User: A leucine in one loop of my target sits among framework and CDR side chains of a nanobody. The target is a bacterial 6-hydroxymethylpterin diphosphokinase MptE-like domain-containing protein.

Target sequence: MQKYKDRHKGQRCFIIGNGPSLRQMDLGPLNNEFTFGLNRIYLIFPKHGFSTTYFVSVNRLVIEQCSQEILALTMPRFISWYARDYLGFAPNLFYVRDPNDGTLGFSTDPGKRIWEGATVTYVAMQLAFYMGFQQVILIGVDHSFATTGVPHKVVTSTGNDPDHFDPGYFGKNFRWQLPDLEASELFYRQAKQYFEDVGREIVDATVGGKLNVFRKVEFNTLY

Starting nanobody: QVQLVETGGGLVQPGGSLRLSCTASGYKISEDAMNWVRQAPGKGLEWLSGIAGSSGKTYYVDSVKGRFTISRDNAKNTLYLQMNSLQPDDTAVYFCARVEYLRDTSNLRIYWGQGTQVTVSS

A model of the two together, with the target as the first chain:
Amino acid sequence: MQKYKDRHKGQRCFIIGNGPSLRQMDLGPLNNEFTFGLNRIYLIFPKHGFSTTYFVSVNRLVIEQCSQEILALTMPRFISWYARDYLGFAPNLFYVRDPNDGTLGFSTDPGKRIWEGATVTYVAMQLAFYMGFQQVILIGVDHSFATTGVPHKVVTSTGNDPDHFDPGYFGKNFRWQLPDLEASELFYRQAKQYFEDVGREIVDATVGGKLNVFRKVEFNTLY
Amino acid sequence: QVQLVETGGGLVQPGGSLRLSCTASGYKISEDAMNWVRQAPGKGLEWLSGIAGSSGKTYYVDSVKGRFTISRDNAKNTLYLQMNSLQPDDTAVYFCARVEYLRDTSNLRIYWGQGTQVTVSS
């Protein structure tokens, strides 16, 4: 973990959420950028000739159901400490730990602890902060779901996934949890404050997204 | 049936102090983390401070470190926020929040109080 401290000082990165808006985007330019991929982002890699610089996954259900796919990845992977019994030890596999003490913080040193918050995107923001990135650009963070219900309720998918870029993302019989969009905004605002307090920023280039926390930019203007 | 009731808000002059209280019912505050969060006029929610249930370890957002102190009295089932050196920017509705961690799924659920108004104005 220490080798990543300030590794990207002054540079920019993209955090790539998995929302359906990714289908509307040309991801080719991201091959020349530093990128964080989340959860099942790897489903997009073969189609676009693309992979991410870093990978993050902290959700138990995702990791348990996708452990073989995660182990097949080769980039640096930042995974919840809980998953060490599923993934073991491998090159470029790093564990981050949230003691799960119920506090709502933001970590400036993920080697000591992380706050998992309400979304894996928040974990990526803490890693990007630690790595020294000057600007973090969000794409694919649509912040809306067609599937309804009580936040955190475990659901079993019955068919195609309308809430992610690939219909098979959480396909039939996949178990997953409804997001807590309201809670995620609290954490996103906290991440925003930590970046801005040191003259850095998070911006939102998601096409058509409903997240209103970060300054909006047009993806096509970033090249 | 968890209930959280904040009290102790009010009008105070810049540089003044207030102590907020949050009395919990339906669970013991010593068992779960407790947090203070505020919402300034026209703005979103801002986490300020938390105290972990089992360890009692405290955390603060940088902007309030040294001015605000979180504490609890487990016998009274009450959470406190001592706020010193208050400035107009501290004007907000202040909420206490219980966070229930769902170990099996690595998720959390937040229970909110109704809030208490703090106004810092000359």

How is the interface arranged around that leucine?

Advisor: The structures here are computed rather than measured, so every effect on binding is a prediction. Numbering runs sequentially along each chain, with no antibody scheme.

The leucine is target L104, met by binder N35, W47, V99 and I110. Binder N35 also hydrogen-bonds to the backbone of target G102. Elsewhere, CDR3 reaches target N100, H152, Q177 and the helix residue F187.

User: What does G50->R/T105->N do?

Advisor: This candidate comes out behind the start, our first baseline, in the prediction. Binder G50 in CDR2 grazes target T103, while T105 in CDR3 rests against target Q177 and hydrogen-bonds to it. The variant has no reliable placement. Arginine may need more room than the glycine site offers, but either swap could be responsible.

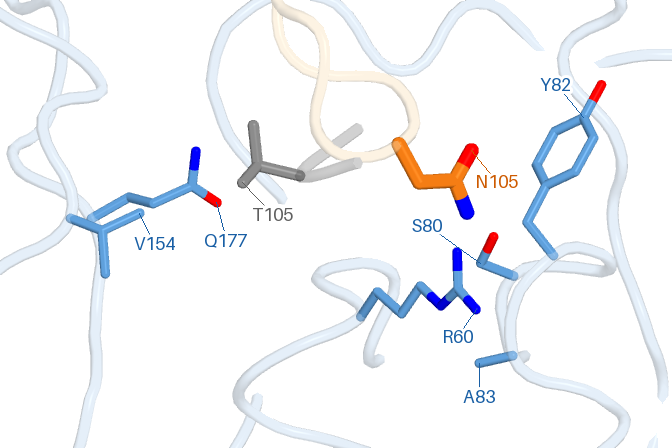
T105->N near target V154 and Q177, with the old side chain gray, the new one orange and target residues blue. The close-ups each come from a single predicted structure, whose polar contacts are dashed; the discussion ignores those that don't recur across predictions.

User: And R109->K/I110->E, both in CDR3?

Advisor: The prediction puts it behind. Binder R109 only brushes target P151 and H152, whereas I110 lies against target L104. The new contacts are uncertain. A charge beside that leucine seems the likelier problem, though the pair does not isolate it.

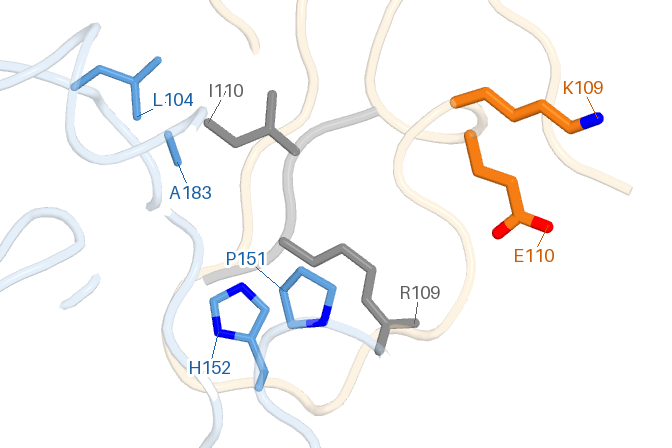
R109->K/I110->E laid onto the baseline's pose, with target L104, P151, H152 and A183.

User: What about Y101->F/R109->K?

Advisor: It comes out about level, so the baseline stays. In CDR3, phenylalanine still leans on target N100 but lacks tyrosine's hydrogen bond. Binder K109 has no lasting contact, and binder L102 leaves target H152. This suggests that the bond and the arginine are both dispensable.

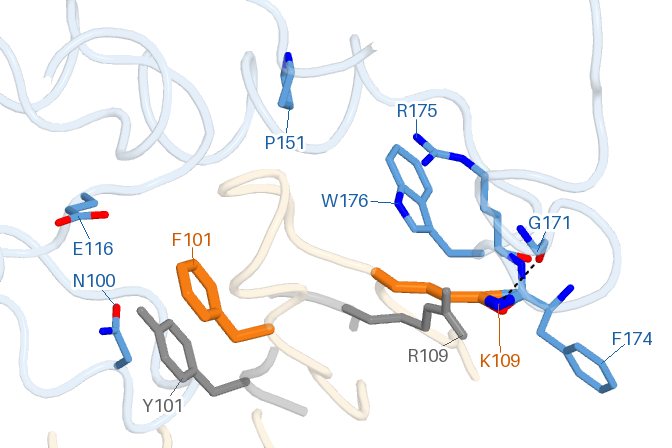
Y101->F/R109->K with target N100, E116 and P151.

User: How does L108->F fare?

Advisor: Roughly even in the prediction, and it is not kept. This CDR3 position retains its backbone hydrogen bond to target H152 and its contact with F187. The ring also reaches target G117, while binder L102 loses target H152. There appears to be room for a larger hydrophobic group.

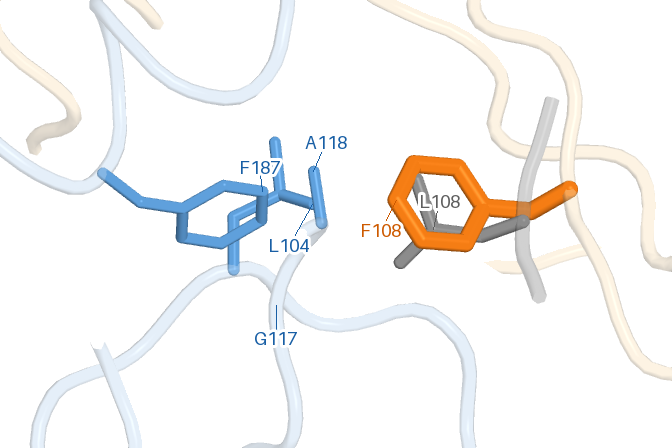
L108->F among target L104, G117, A118 and F187.

User: And L108->Q?

Advisor: Glutamine comes out behind. Leucine sits against target F187 and bonds through its backbone to H152, but this candidate cannot be placed with confidence. Since leucine and phenylalanine both fit, a polar amide probably suits these nonpolar surroundings poorly.

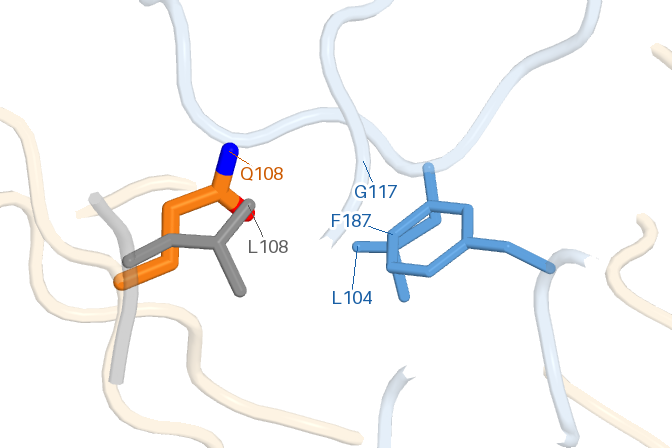
L108->Q beside target L104, G117 and F187.

User: What happens with V99->N?

Advisor: It falls behind in the prediction. Binder V99, at the start of CDR3, covers target G102 and L104. No dependable pose emerges with asparagine, plausibly because burying an amide costs its bonds to water without supplying new partners.

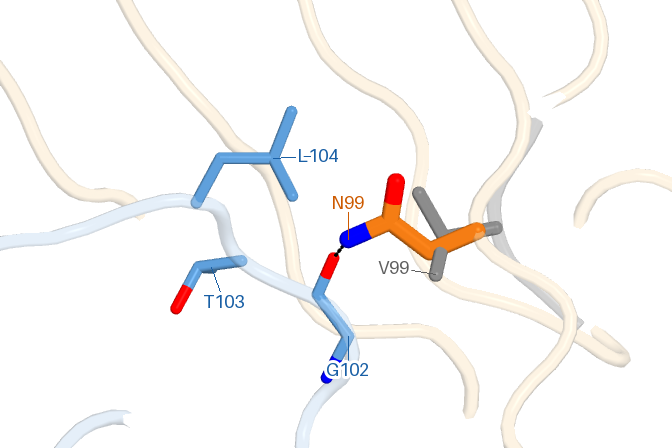
V99->N with target G102, T103 and L104.

User: What about A52->H in CDR2?

Advisor: That comes out behind the baseline. Alanine's methyl group touches target D101, and the histidine variant has no trustworthy pose. The ring may be too large so close to the target loop.

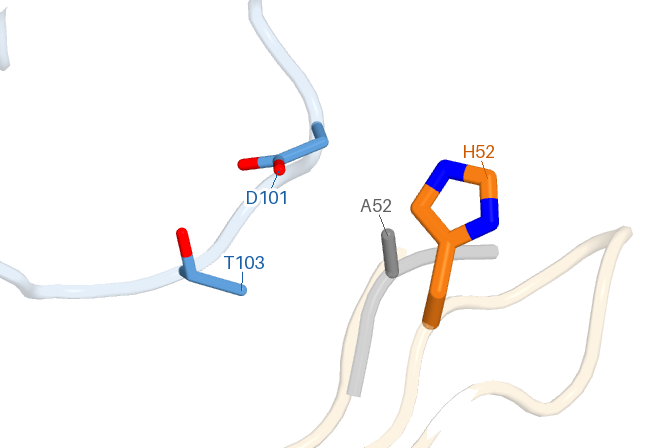
A52->H near target D101 and T103.

User: And A52->L?

Advisor: Leucine also lands behind in the prediction, with no clear pose to show what replaces alanine's contact with target D101. A polar ring and a nonpolar branch faring alike points to size as the difficulty.

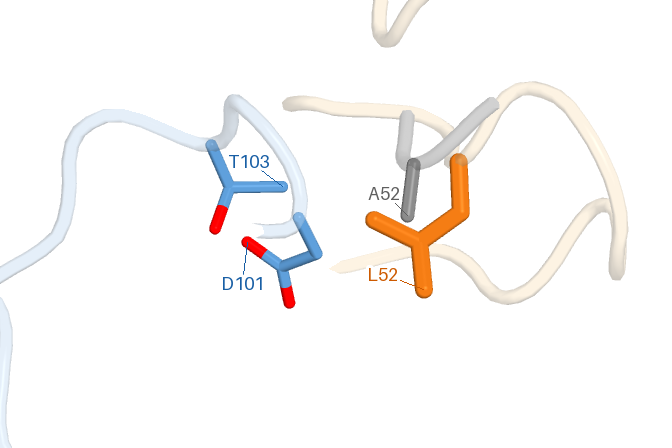
A52->L near target D101 and T103.

User: How does G50->Y/T105->S compare?

Advisor: It comes out behind. The modelling cannot say what becomes of the light touch on target T103 or the bond to target Q177. Serine keeps a hydroxyl, so bulk at binder position 50 is again a suspect, but both candidates that enlarge it also change T105.

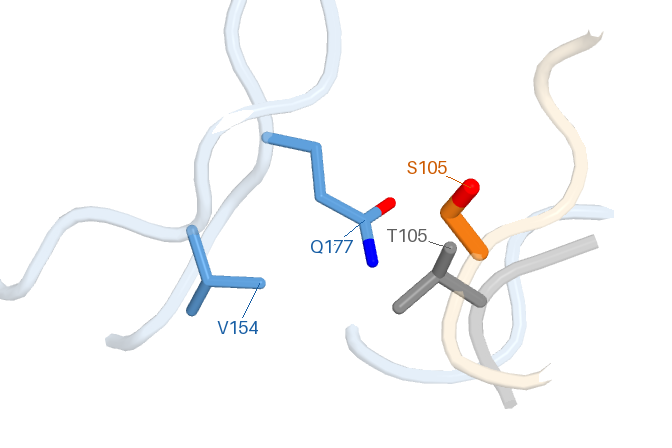
T105->S with target V154 and Q177.

User: What does Y101->I do?

Advisor: It comes out ahead in the prediction and becomes the baseline. Isoleucine gives up tyrosine's hydrogen bond to target N100, stays against that residue and adds contact with target G102. A compact, branched side chain seems to fit this loop better than either aromatic ring.

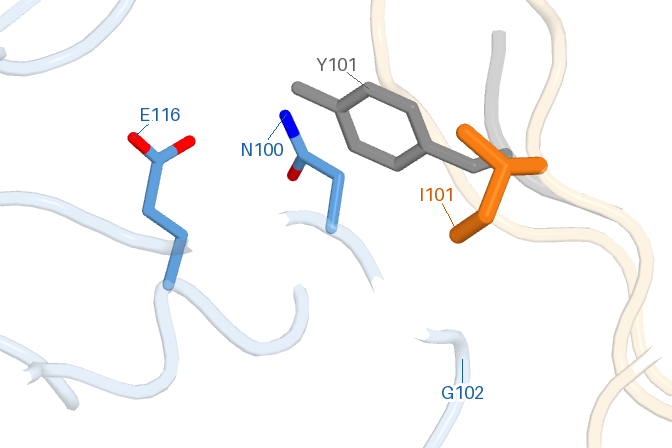
Y101->I with target N100, G102 and E116.

User: From there, I101->V/N107->G?

Advisor: The pair moves ahead in the prediction, and both swaps carry forward. Valine keeps target N100 but loses G102, and glycine in CDR3 only skims target H152, where asparagine made fuller contact. Meanwhile, binder framework residue D62 gains a backbone hydrogen bond with target Y194. The local losses do not explain the gain. Smaller residues might let the nanobody settle differently, but neither swap can take the credit alone.

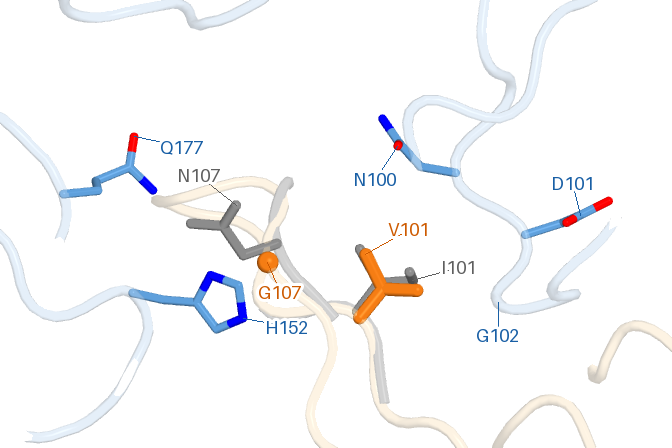
I101->V/N107->G with target N100, G102, H152 and Q177.

User: What about S30->D/L108->F?

Advisor: This candidate comes out ahead and is the new baseline. Binder position 30 in CDR1 has no stable target contact before or after. F108 keeps leucine's contact with target F187 and backbone bond to H152, and now also nestles against A118, H152 and A183. Fuller packing is a tempting explanation, but L108->F alone was level earlier, so the intervening swaps or D30 may matter.

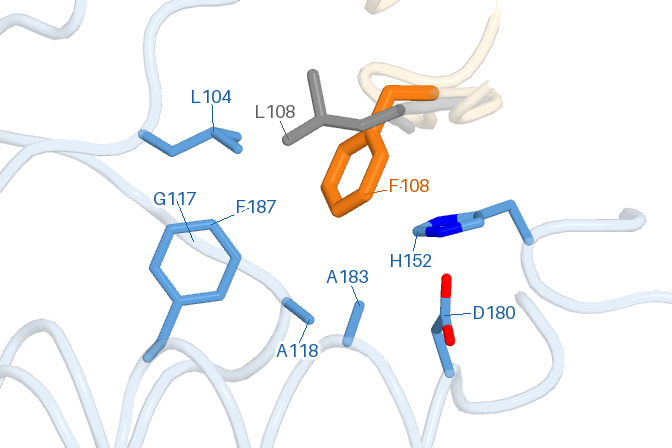
L108->F among target A118, H152, A183 and F187.

User: And A33->Q/S106->W?

Advisor: The prediction puts it far behind. Binder A33 in CDR1 sits against target G102, and S106 in CDR3 lightly touches target R60, N100 and E116. The variant finds no convincing pose. Both swaps add bulk, and either could crowd the interface.

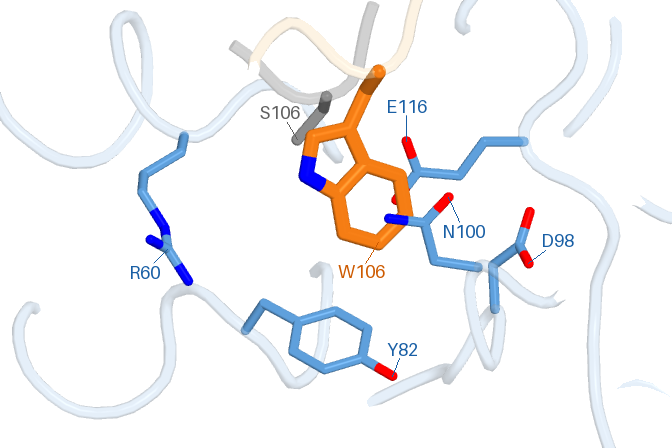
S106->W near target R60, N100 and E116.

User: How does N35->D/S106->A fare?

Advisor: It comes out far behind. In CDR1, D35 still meets target L104 but loses the hydrogen bond to the G102 backbone. Binder A106 stays marginal, D62 lets go of target Y194, and F108 picks up target G117. Asparagine's side chain can donate a hydrogen bond and charged aspartate's cannot, which may explain the drop, although the alanine could contribute.

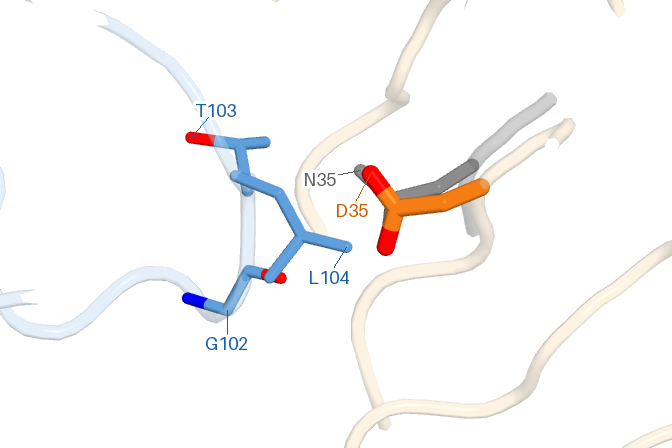
N35->D beside target G102, T103 and L104.

User: What about N35->D/V99->L?

Advisor: It too ends far behind in the prediction. Binder N35 and V99 both engage target G102 and L104, and their replacements cannot be placed reliably. The shared swap strengthens the suspicion against aspartate, but leucine could also overfill the space.

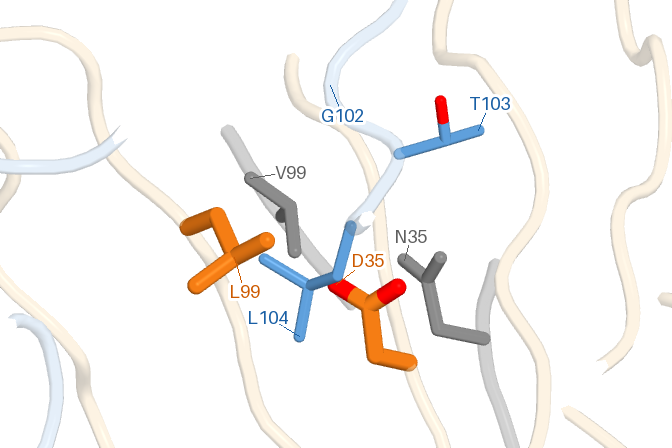
N35->D/V99->L with target G102, T103 and L104.

User: And A52->G/F108->I?

Advisor: This one comes out far behind the baseline. Glycine merely grazes target D101 and T103, where alanine rested on D101. Isoleucine keeps target F187 but loses A118, A183 and H152, backbone bond included, and binder L45 parts from target L186. Both sites seem underfilled, though their shares of the loss are unknown.

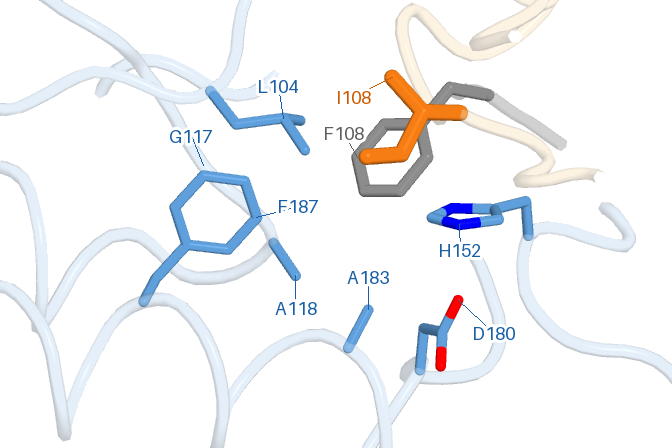
F108->I among target A118, H152, A183 and F187.

User: Which design leads overall, and what does this target want?

Advisor: The leader carries S30->D/Y101->V/N107->G/L108->F and comes out far ahead of the start in the prediction.

Its sequence: QVQLVETGGGLVQPGGSLRLSCTASGYKIDEDAMNWVRQAPGKGLEWLSGIAGSSGKTYYVDSVKGRFTISRDNAKNTLYLQMNSLQPDDTAVYFCARVEVLRDTSGFRIYWGQGTQVTVSS

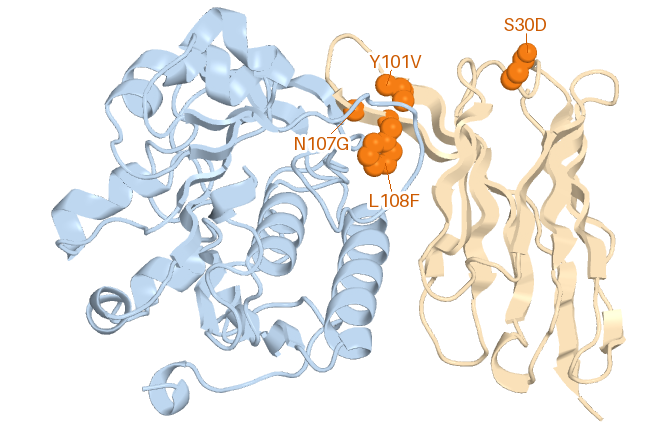
The whole final complex, with the target pale blue, the binder pale orange and side chains that differ from the start as orange spheres.

The predictions favor a close fit around the target loop from N100 to L104. On the binder, that means asparagine at 35 to bond with the loop's backbone, valine at 99, a compact branched hydrophobe at 101 and alanine at 52, probably with small residues at 33 and 50.

Binder position 108 does best with a hydrophobe against target F187, which in the leader is a phenylalanine beside glycine 107. Binder T105 holds target Q177, Y59 meets target R113 and W115, and framework residues L45, W47, V61 and D62 widen the interface.

The predictions disfavor bulk at binder position 52 and polar amides at 99 or 108. With less certainty, because the swaps come in pairs, they also argue against acidic residues at 35 or 110, large side chains at 33, 50 or 106, and trimming 52 and 108 together.